User: The target is the YfcL protein from Neptunomonas, possibly just one domain of it: MPKTNGDTLYNWLLQQELQGDDDRRFYSSYLLGHVSLALADTEELPEQFIERLNQGLNDAIPDDKLSEKDIEGIHALLAEGLK

The starting antibody Fv, numbered sequentially along each chain: VH: DVQLQESGPSLVKPSQTLSLTCSVTGDSELADGVSWIRKFPGNRLEYMGFVDKDGNTYYNPSLKSRISITRDTSKNQYYLDLNSVTTEDTATYYCANPFLNYWGQGTLVTVSA VL: DIVLTQSPATLSVTPGNSVSLSCRASQSIVNYLHWYQQKSHESPRLLIKYASLLESGIPSRFSGSGSGTDFTLSINSVETEDFGMYFCQQSFDEPLTFGGGTKLEIK

Folding the sequences together gives this model.
């Protein structure tokens, strides 16, 4: 039985990391870390995966001192994967 | 920082083409492309479209046969052309960077006979 | 098109009090919801991006919350400079769309 959107998103991001240019590899690697945490945090409530993922991203982005370009690139890649 | 400034006529007659220029100065990496947005009387905002650094465009389907967004990279200028205007195109027109966090001051264009 | 519905249309507040402004999307936009302020004769000013990320240079009395379809902009201890229009905007799907706005005015 297929798992939540999270497992599909994770595998999709792995492909982006392997096949992408430098920016896309960076954005996918950043997202993979957060997707892994959100999957672990919502193992018992998979319907909360997206909300937990976004909360984790919003909490981490200011501390990681990402540029505006990188913030936009990360979110653009995530939107691609969620569609 | 990046600065954007709209320029062009403030009065256009119905059926004519509305033509505006967005001049971009400052850090060009923050404005690698331009979006056009308009605000109608009554505070309704409409996203019109963009052109990016590579010349790719997007046009809102509500405008698609009437709108053209172009650029001159040698002058850091971007252009909006809206054909066949009517009084319903009266609005304040803004240019902004692709991330919509840097906006020009806006220019009011009135379409009136 | 994704419709964003803002409420209330007008909100009257005495400076020093706190307020919340609502934005509801016609379908899930995840957290791709951004908040702008626009004062008379000025251009829009980005306040909050991606539902809860405060834009650089924006006072910490502004905050955003929500995900999916229901979003809130909160202003703690409203100051006189905060009066004006507030718009939400979604970037999840094209065309990008804006809400109809909430006017924040002095009580």
């Amino acid at each position: 039985m297929p798992k939540t959107n999270g497992d599909t998103l994770y595998n999709w991001l792995l492909q982006q990391e392997l096949q992408g240019d430098d920016d896309r590899r960076f954005y996918s690697s950043y997202l993979l870390g957060h997707v892994s945490l959100a999957l672990a945090d919502t193992e018992e409530l998979p319907e909360q995966f997206i909300e937990r993922l976004n909360q984790g991203l919003n909490d981490a982005i200011p501390d990681d001192k990402l540029s505006e370009k990188d913030i936009e690139g990360i979110h653009a890649l995530l939107a691609e994967g969620l569609k | 920082d990046v600065q954007l400034q709209e320029s062009g006529p403030s009065l256009v007659k119905p059926s004519q083409t509305l033509s505006l220029t967005c001049s971009v100065t400052g850090d060009s990496e923050l404005a690698d492309g331009v979006s056009w947005i308009r605000k109608f009387p009554g505070n309704r905002l409409e996203y019109m479209g963009f052109v990016d650094k590579d010349g790719n465009t997007y046009y809102n389907p509500s405008l698609k046969s009437r709108i053209s967004i172009t650029r001159d990279t040698s002058k850091n200028q971007y252009y909006l052309d809206l054909n066949s205007v009517t009084t319903e195109d009266t609005a304040t027109y803004y240019c902004a960077n692709p991330f919509l966090n840097y906006w020009g001051q806006g220019t009011l264009v009135t379409v009136s006979a | 098109d994704i419709v964003l519905t803002q409420s209330p249309a007008t909100l009257s507040v005495t400076p020093g009090n706190s307020v919340s402004l609502s934005c509801r999307a016609s379908q899930s936009i995840v957290n791709y919801l951004h908040w702008y302020q626009q004062k008379s004769h000025e251009s829009p000013r980005l306040l909050i991006k991606y539902a809860s990320l405060l834009e650089s240079g924006i006072p910490s009395r502004f905050s955003g919350s929500g995900s999916g379809t229901d979003f809130t902009l909160s202003i703690n201890s409203v100051e006189t400079e905060d009066f004006g229009m507030y718009f939400c905007q979604q970037s999840f799907d094209e065309p990008l769309t804006f809400g109809g706005g909430t006017k924040l005015e002095i009580k």

Reply: Every structure and effect here is computed, by comparing predicted interfaces, rather than measured.

User: Light-chain Glu94, in CDR-L3, has no steady contact with the target. Does E94D hurt binding?

Reply: No, predicted binding is essentially unchanged. Asp94 makes no steady contact either, so shortening this acidic side chain probably matters little. The starting design remains the incumbent.

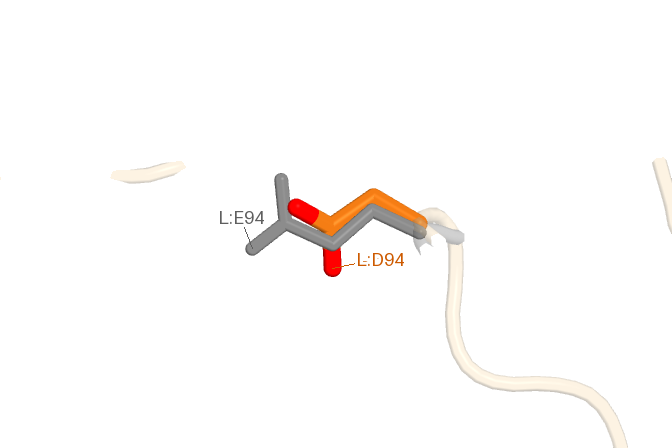
Light-chain E94D has no target residue near enough to draw; close-ups show old side chains in gray, new in orange and target residues in blue. The close-ups each come from a single predicted structure, whose polar contacts are dashed; some don't hold up in repeat predictions, and the text doesn't count them.

User: Light-chain Tyr50, in CDR-L2, lies against the target's Glu72 and His75, hydrogen-bonds to Glu72 and makes a backbone hydrogen bond with Asn58. True or false: Y50N would boost affinity.

Reply: False; predicted affinity goes down. The mutant has no reliable docking position, so its contacts are unknown. Asparagine can hydrogen-bond, but likely lacks the reach and broad surface of the ring.

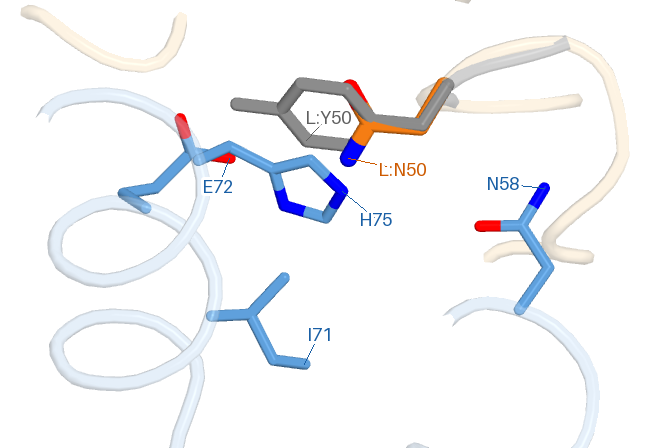
Light-chain Y50N, laid onto the incumbent's pose, with target Asn58, Ile71, Glu72 and His75.

User: Heavy-chain Leu30, in CDR-H1, grazes the target's Glu68, and light-chain Val30, in CDR-L1, rests on its Leu82. Would heavy-chain L30Y with light-chain V30A raise or lower binding?

Reply: Neither; predicted binding stays about level, and the incumbent stands. Tyr30 settles against Glu68, while Ala30 only brushes Ile50, Asn54 and Leu82. A gain may offset a loss, or neither position may matter much.

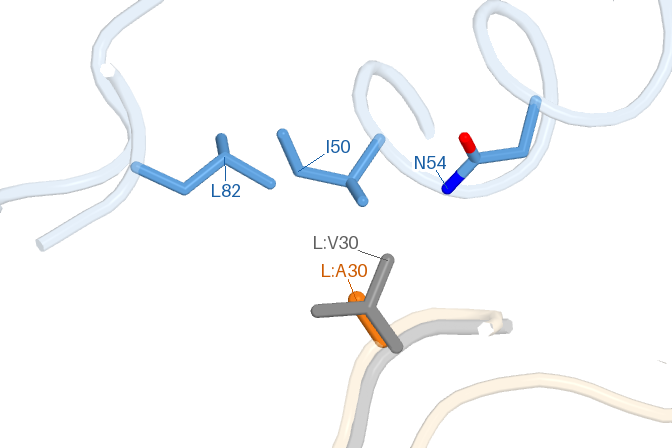
Light-chain V30A with target Ile50, Asn54 and Leu82.

User: Heavy-chain Tyr102, in CDR-H3, just reaches the target's Glu68. Light-chain Phe92, in CDR-L3, leans on the target's Lys83 and makes a backbone hydrogen bond with it. Would heavy-chain Y102N plus light-chain F92L tighten or loosen the grip?

Reply: Loosen it, according to the prediction, which finds no dependable placement. Both swaps remove an aromatic ring and may cost packing surface, but their effects cannot be separated.

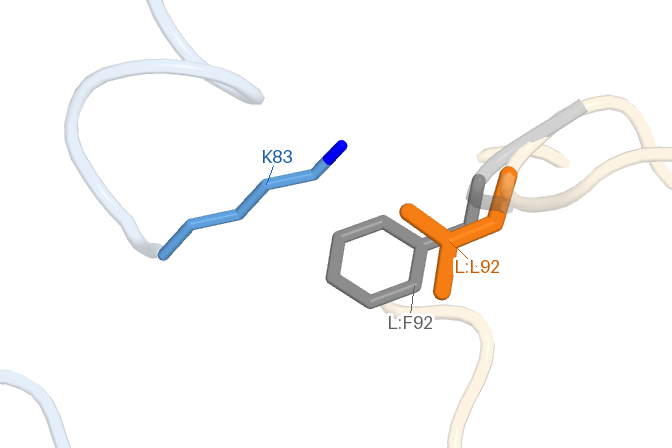
Light-chain F92L with target Lys83.

User: Heavy-chain Phe99, in CDR-H3, presses against the target's Lys69 and Glu72, and light-chain Leu53, in CDR-L2, against its Pro62. Does heavy-chain F99L with light-chain L53K hurt binding?

Reply: Yes, predicted binding falls sharply, and the docking is uncertain. Leucine offers less flat surface than phenylalanine, and lysine brings charge to a nonpolar contact. Either could be responsible.

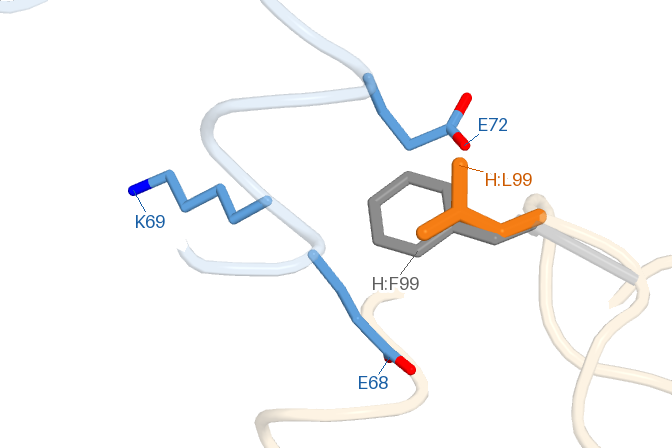
Heavy-chain F99L, laid onto the incumbent's pose, with target Glu68, Lys69 and Glu72.

User: Back to light-chain Tyr50, which touches the target's Asn58, Glu72 and His75. True or false: Y50V would boost affinity.

Reply: False; computed affinity drops steeply, with no trustworthy pose. With both a small polar and a small nonpolar replacement faring worse, the site seems to favor tyrosine's combination of a large ring and a hydroxyl.

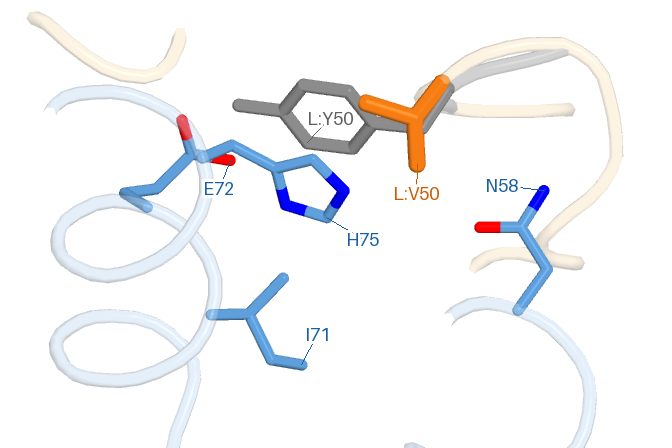
Light-chain Y50V, laid onto the incumbent's pose, with target Asn58, Ile71, Glu72 and His75.

User: Heavy-chain Phe99 and light-chain Tyr50 both lie against the target's Glu72. Would heavy-chain F99W with light-chain Y50I be expected to raise or lower binding?

Reply: Lower it greatly, most likely. Again no convincing complex emerges. Given the other swaps at light-chain 50, losing tyrosine could be explanation enough, so this says little about tryptophan at heavy-chain 99.

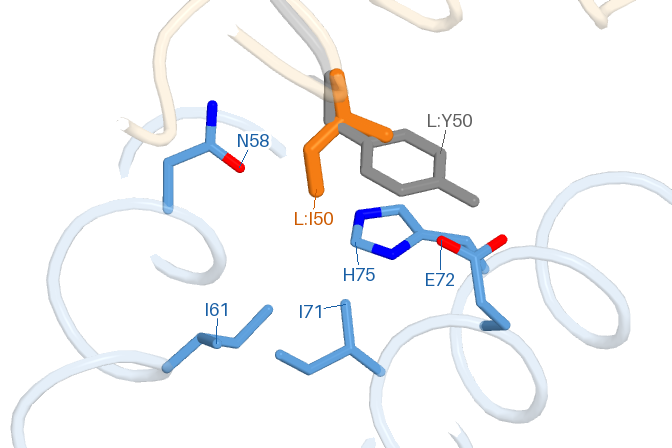
Light-chain Y50I, laid onto the incumbent's pose, with target Asn58, Ile61, Ile71, Glu72 and His75.

User: Light-chain Leu53 sits on the target's Pro62, and light-chain Asp93, in CDR-L3, forms a salt bridge with its Lys83. Would L53Q plus D93Q tighten or loosen the grip?

Reply: Loosen it considerably, the prediction says, leaving the pose unresolved. Glutamine is more polar than leucine and lacks aspartate's charge, so both the nonpolar contact and the ion pair may suffer.

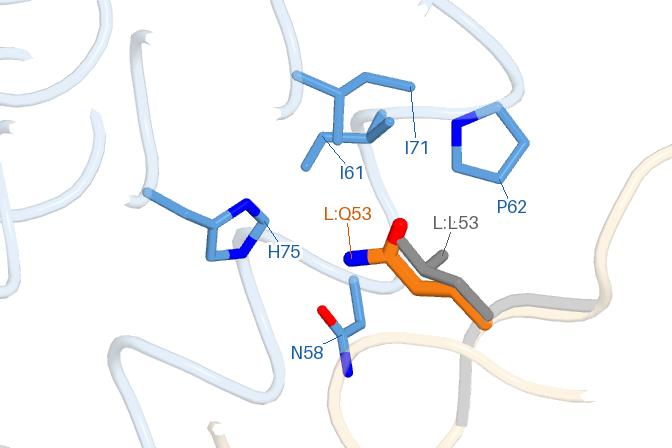
Light-chain L53Q, laid onto the incumbent's pose, with target Asn58, Ile61, Pro62, Ile71 and His75.

User: Light-chain Phe92 lies along the target's Lys83. Does F92D hurt binding?

Reply: Yes, predicted binding is much weaker, with no reliable placement. An acid beside a lysine looks attractive, but Asp93 already supplies one. Position 92 more likely serves to cover the lysine's hydrocarbon stem, which aspartate does poorly.

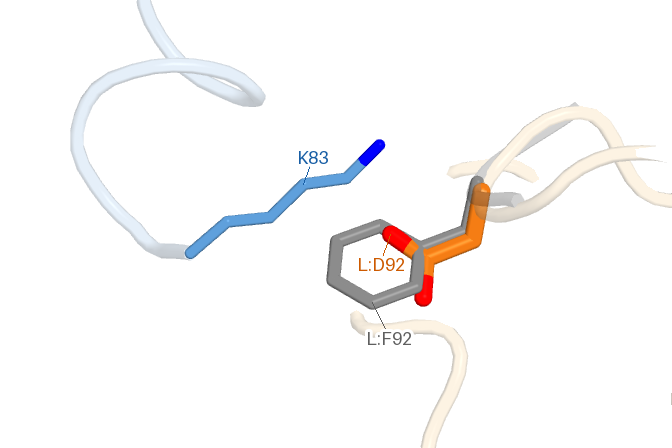
Light-chain F92D, laid onto the incumbent's pose, with target Lys83.

User: Light-chain Tyr32, in CDR-L1, rests on the target's His75 and Ala79 and hydrogen-bonds to their backbone. Light-chain Glu55, in CDR-L2, sits near the target's Glu68. True or false: Y32S with E55Q would boost affinity.

Reply: True, predicted affinity goes up, and this mutant becomes the incumbent. Ser32 only skims Ala79, and Gln55 skims Glu68. Elsewhere on the light chain, Asn31 gains a hydrogen bond to the target's Asn54, and framework Lys49 a salt bridge to its Glu72. Relieving repulsion between the two glutamates is a plausible cause, though neither swap is tested alone.

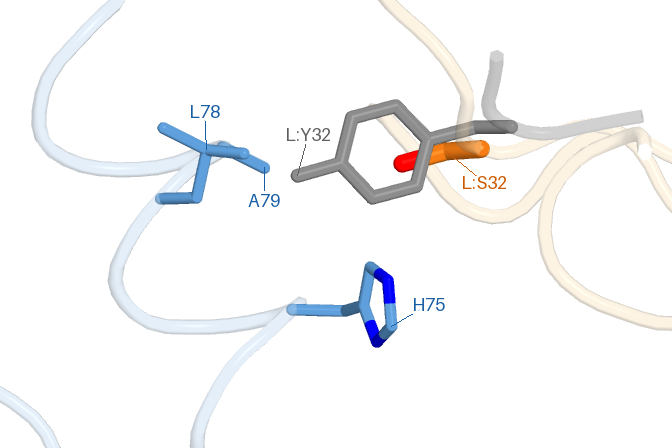
Light-chain Y32S with target His75, Leu78 and Ala79.

User: Heavy-chain Pro98, in CDR-H3, has no steady target contact, and light-chain Ser32 hardly reaches the target's Ala79. Would heavy-chain P98E with light-chain S32F raise or lower binding?

Reply: Raise it substantially, by prediction, and both swaps are carried forward. Phe32 covers the target's His75, Leu78 and Ala79, a largely nonpolar helix surface suited to a ring. Glu98 makes no steady contact, but heavy-chain Tyr102 now lies against Glu68 and hydrogen-bonds to it, while light-chain Asn31 loses its hydrogen bond to Asn54. Removing proline might let the loop adjust, so either swap could contribute.

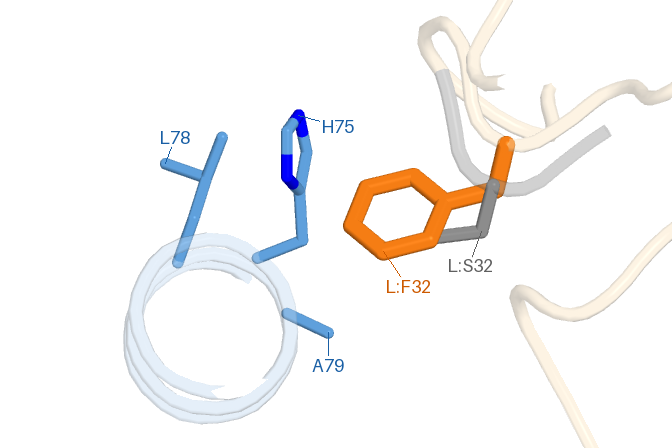
Light-chain S32F with target His75, Leu78 and Ala79.

User: Light-chain Phe92 now contacts the target's Ala79 and Lys83, keeping its backbone hydrogen bond. Would F92W tighten or loosen the grip?

Reply: Tighten it, in the prediction, making this the new incumbent. Trp92 keeps those contacts and also reaches Leu82. This swap comes alone, so it earns the credit, probably because the larger ring covers more nonpolar surface at the helix's end.

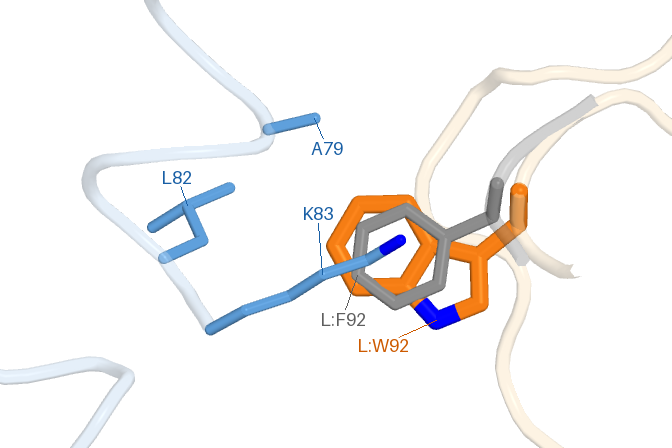
Light-chain F92W with target Ala79, Leu82 and Lys83.

User: Light-chain Phe32 lies on the target's His75 and Ala79, and light-chain Trp92 on its Ala79, Leu82 and Lys83. Does F32T with W92I hurt binding?

Reply: Yes, it is predicted to hurt badly. Thr32 scarcely meets Ala79, and Ile92 touches only Lys83, without the backbone hydrogen bond. Light-chain Asp93 loses its salt bridge, and heavy-chain Tyr102 its hold on Glu68. New hydrogen bonds, from heavy-chain Asn101 to Glu68 and light-chain Asn31 to Asn54 and His75, apparently cannot make up for the lost packing and pairing.

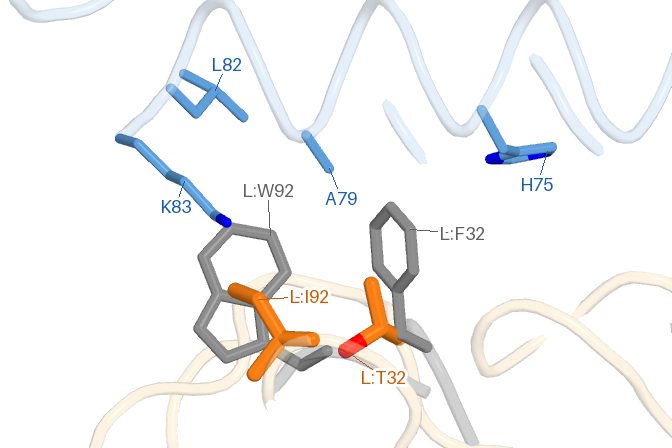
Light-chain F32T and W92I with target His75, Ala79, Leu82 and Lys83.

User: Those same light-chain rings, Phe32 and Trp92, meet over the target's Ala79. True or false: F32Y with W92F, restoring the starting residues, would boost affinity.

Reply: False; predicted affinity goes far down. Tyr32 rests on His75 and Ala79 and regains its hydrogen bonds to their backbone, but Phe92 keeps only its backbone hydrogen bond with Lys83, and light-chain Tyr50 loses contact with Ile71. Giving up tryptophan likely explains part of the drop, and accommodating the hydroxyl may shift the neighboring packing.

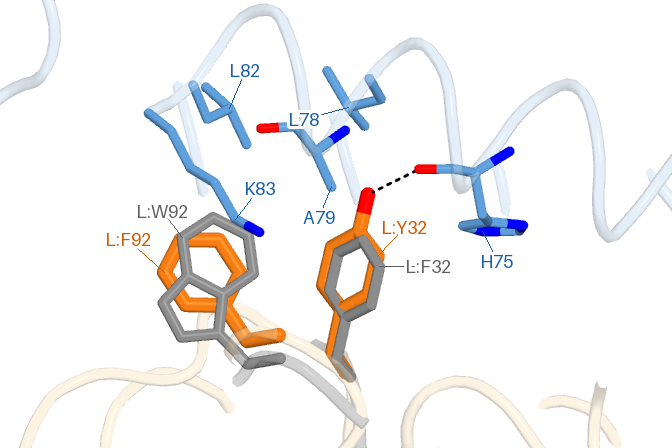
Light-chain F32Y and W92F with target His75, Leu78, Ala79, Leu82 and Lys83.

User: In the incumbent, light-chain Leu53 nestles against the target's Asn58, Ile61 and Pro62, while light-chain Trp92 spans Ala79, Leu82 and Lys83. Would L53R with W92F raise or lower binding?

Reply: Lower it markedly, the prediction suggests. Arg53 only grazes Asn58, Ile61, Ile71 and His75. Light-chain Tyr50 and Ser52 lose their hydrogen bonds with Asn58, and Tyr50 leaves Ile71, though Phe32 adds contact with Leu78. Phe92 keeps tryptophan's partners here, which points to arginine unsettling CDR-L2, although the smaller ring probably costs something too.

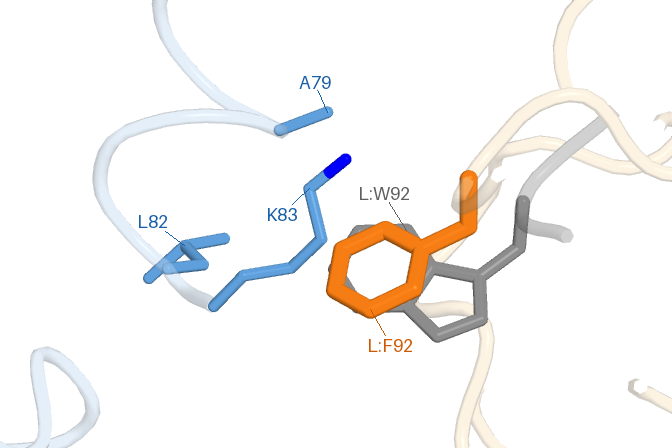
Light-chain W92F with target Ala79, Leu82 and Lys83.

User: Light-chain Leu53 touches the target's Asn58, Ile61 and Pro62, and light-chain Asp93 pairs with its Lys83. Would L53W plus D93V tighten or loosen the grip?

Reply: Loosen it a great deal, as modelled. Trp53 lies against Ile61 and Ile71 but gives up Asn58 and Pro62, and Val93 merely brushes Lys83. The lost salt bridge, a poorer fit for the bulky ring, or both could account for it.

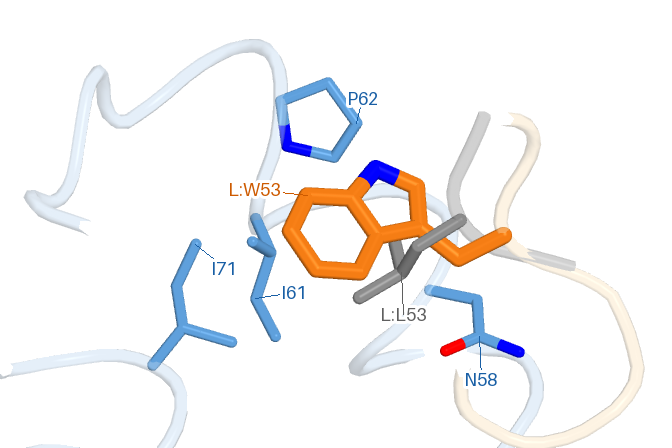
Light-chain L53W with target Asn58, Ile61, Pro62 and Ile71.

User: Which design comes out best, and what does this target want from a binder?

Reply: The best carries heavy-chain P98E and light-chain Y32F, E55Q and F92W. It has a confidently modelled interface and is predicted to bind far better than the start: VH: DVQLQESGPSLVKPSQTLSLTCSVTGDSELADGVSWIRKFPGNRLEYMGFVDKDGNTYYNPSLKSRISITRDTSKNQYYLDLNSVTTEDTATYYCANEFLNYWGQGTLVTVSA VL: DIVLTQSPATLSVTPGNSVSLSCRASQSIVNFLHWYQQKSHESPRLLIKYASLLQSGIPSRFSGSGSGTDFTLSINSVETEDFGMYFCQQSWDEPLTFGGGTKLEIK

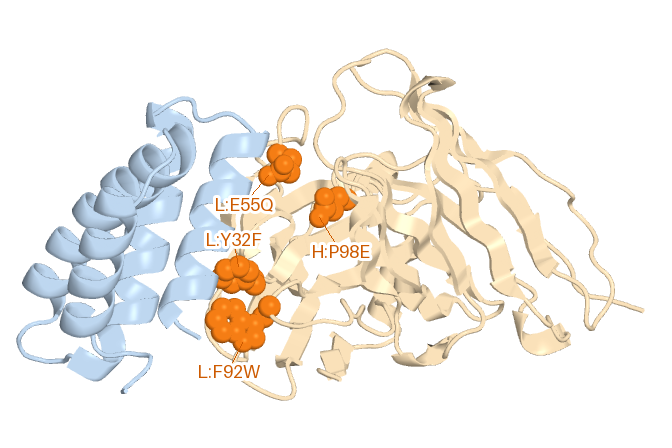
The final complex, with the target pale blue, the binder pale orange and side chains that differ from the start as orange spheres.

The predictions favor aromatic rings along the target's helical face, mostly from the light chain: Tyr50 against Ile71, Glu72 and His75, Phe32 over His75 and Ala79, and Trp92 across Ala79, Leu82 and Lys83. Single swaps support Tyr50 and Trp92 most directly. Heavy-chain Phe99 and Tyr102 add rings against Glu72 and Glu68.

Around these, the favored light chain has compact, nonpolar Leu53 by Ile61 and Pro62, Ser52 hydrogen-bonding to Asn58, Lys49 pairing with Glu72, Asp93 pairing with Lys83, and neutral Gln55 near Glu68. The evidence here comes from contacts and combined swaps, so it is less certain.

The predictions argue against shrinking light-chain 50 or 92 and, more tentatively, against charged, polar or oversized residues at 53, losing the acid at 93, or placing an acid beside the target's Glu68. Extra hydrogen bonds do not appear to compensate for lost aromatic packing.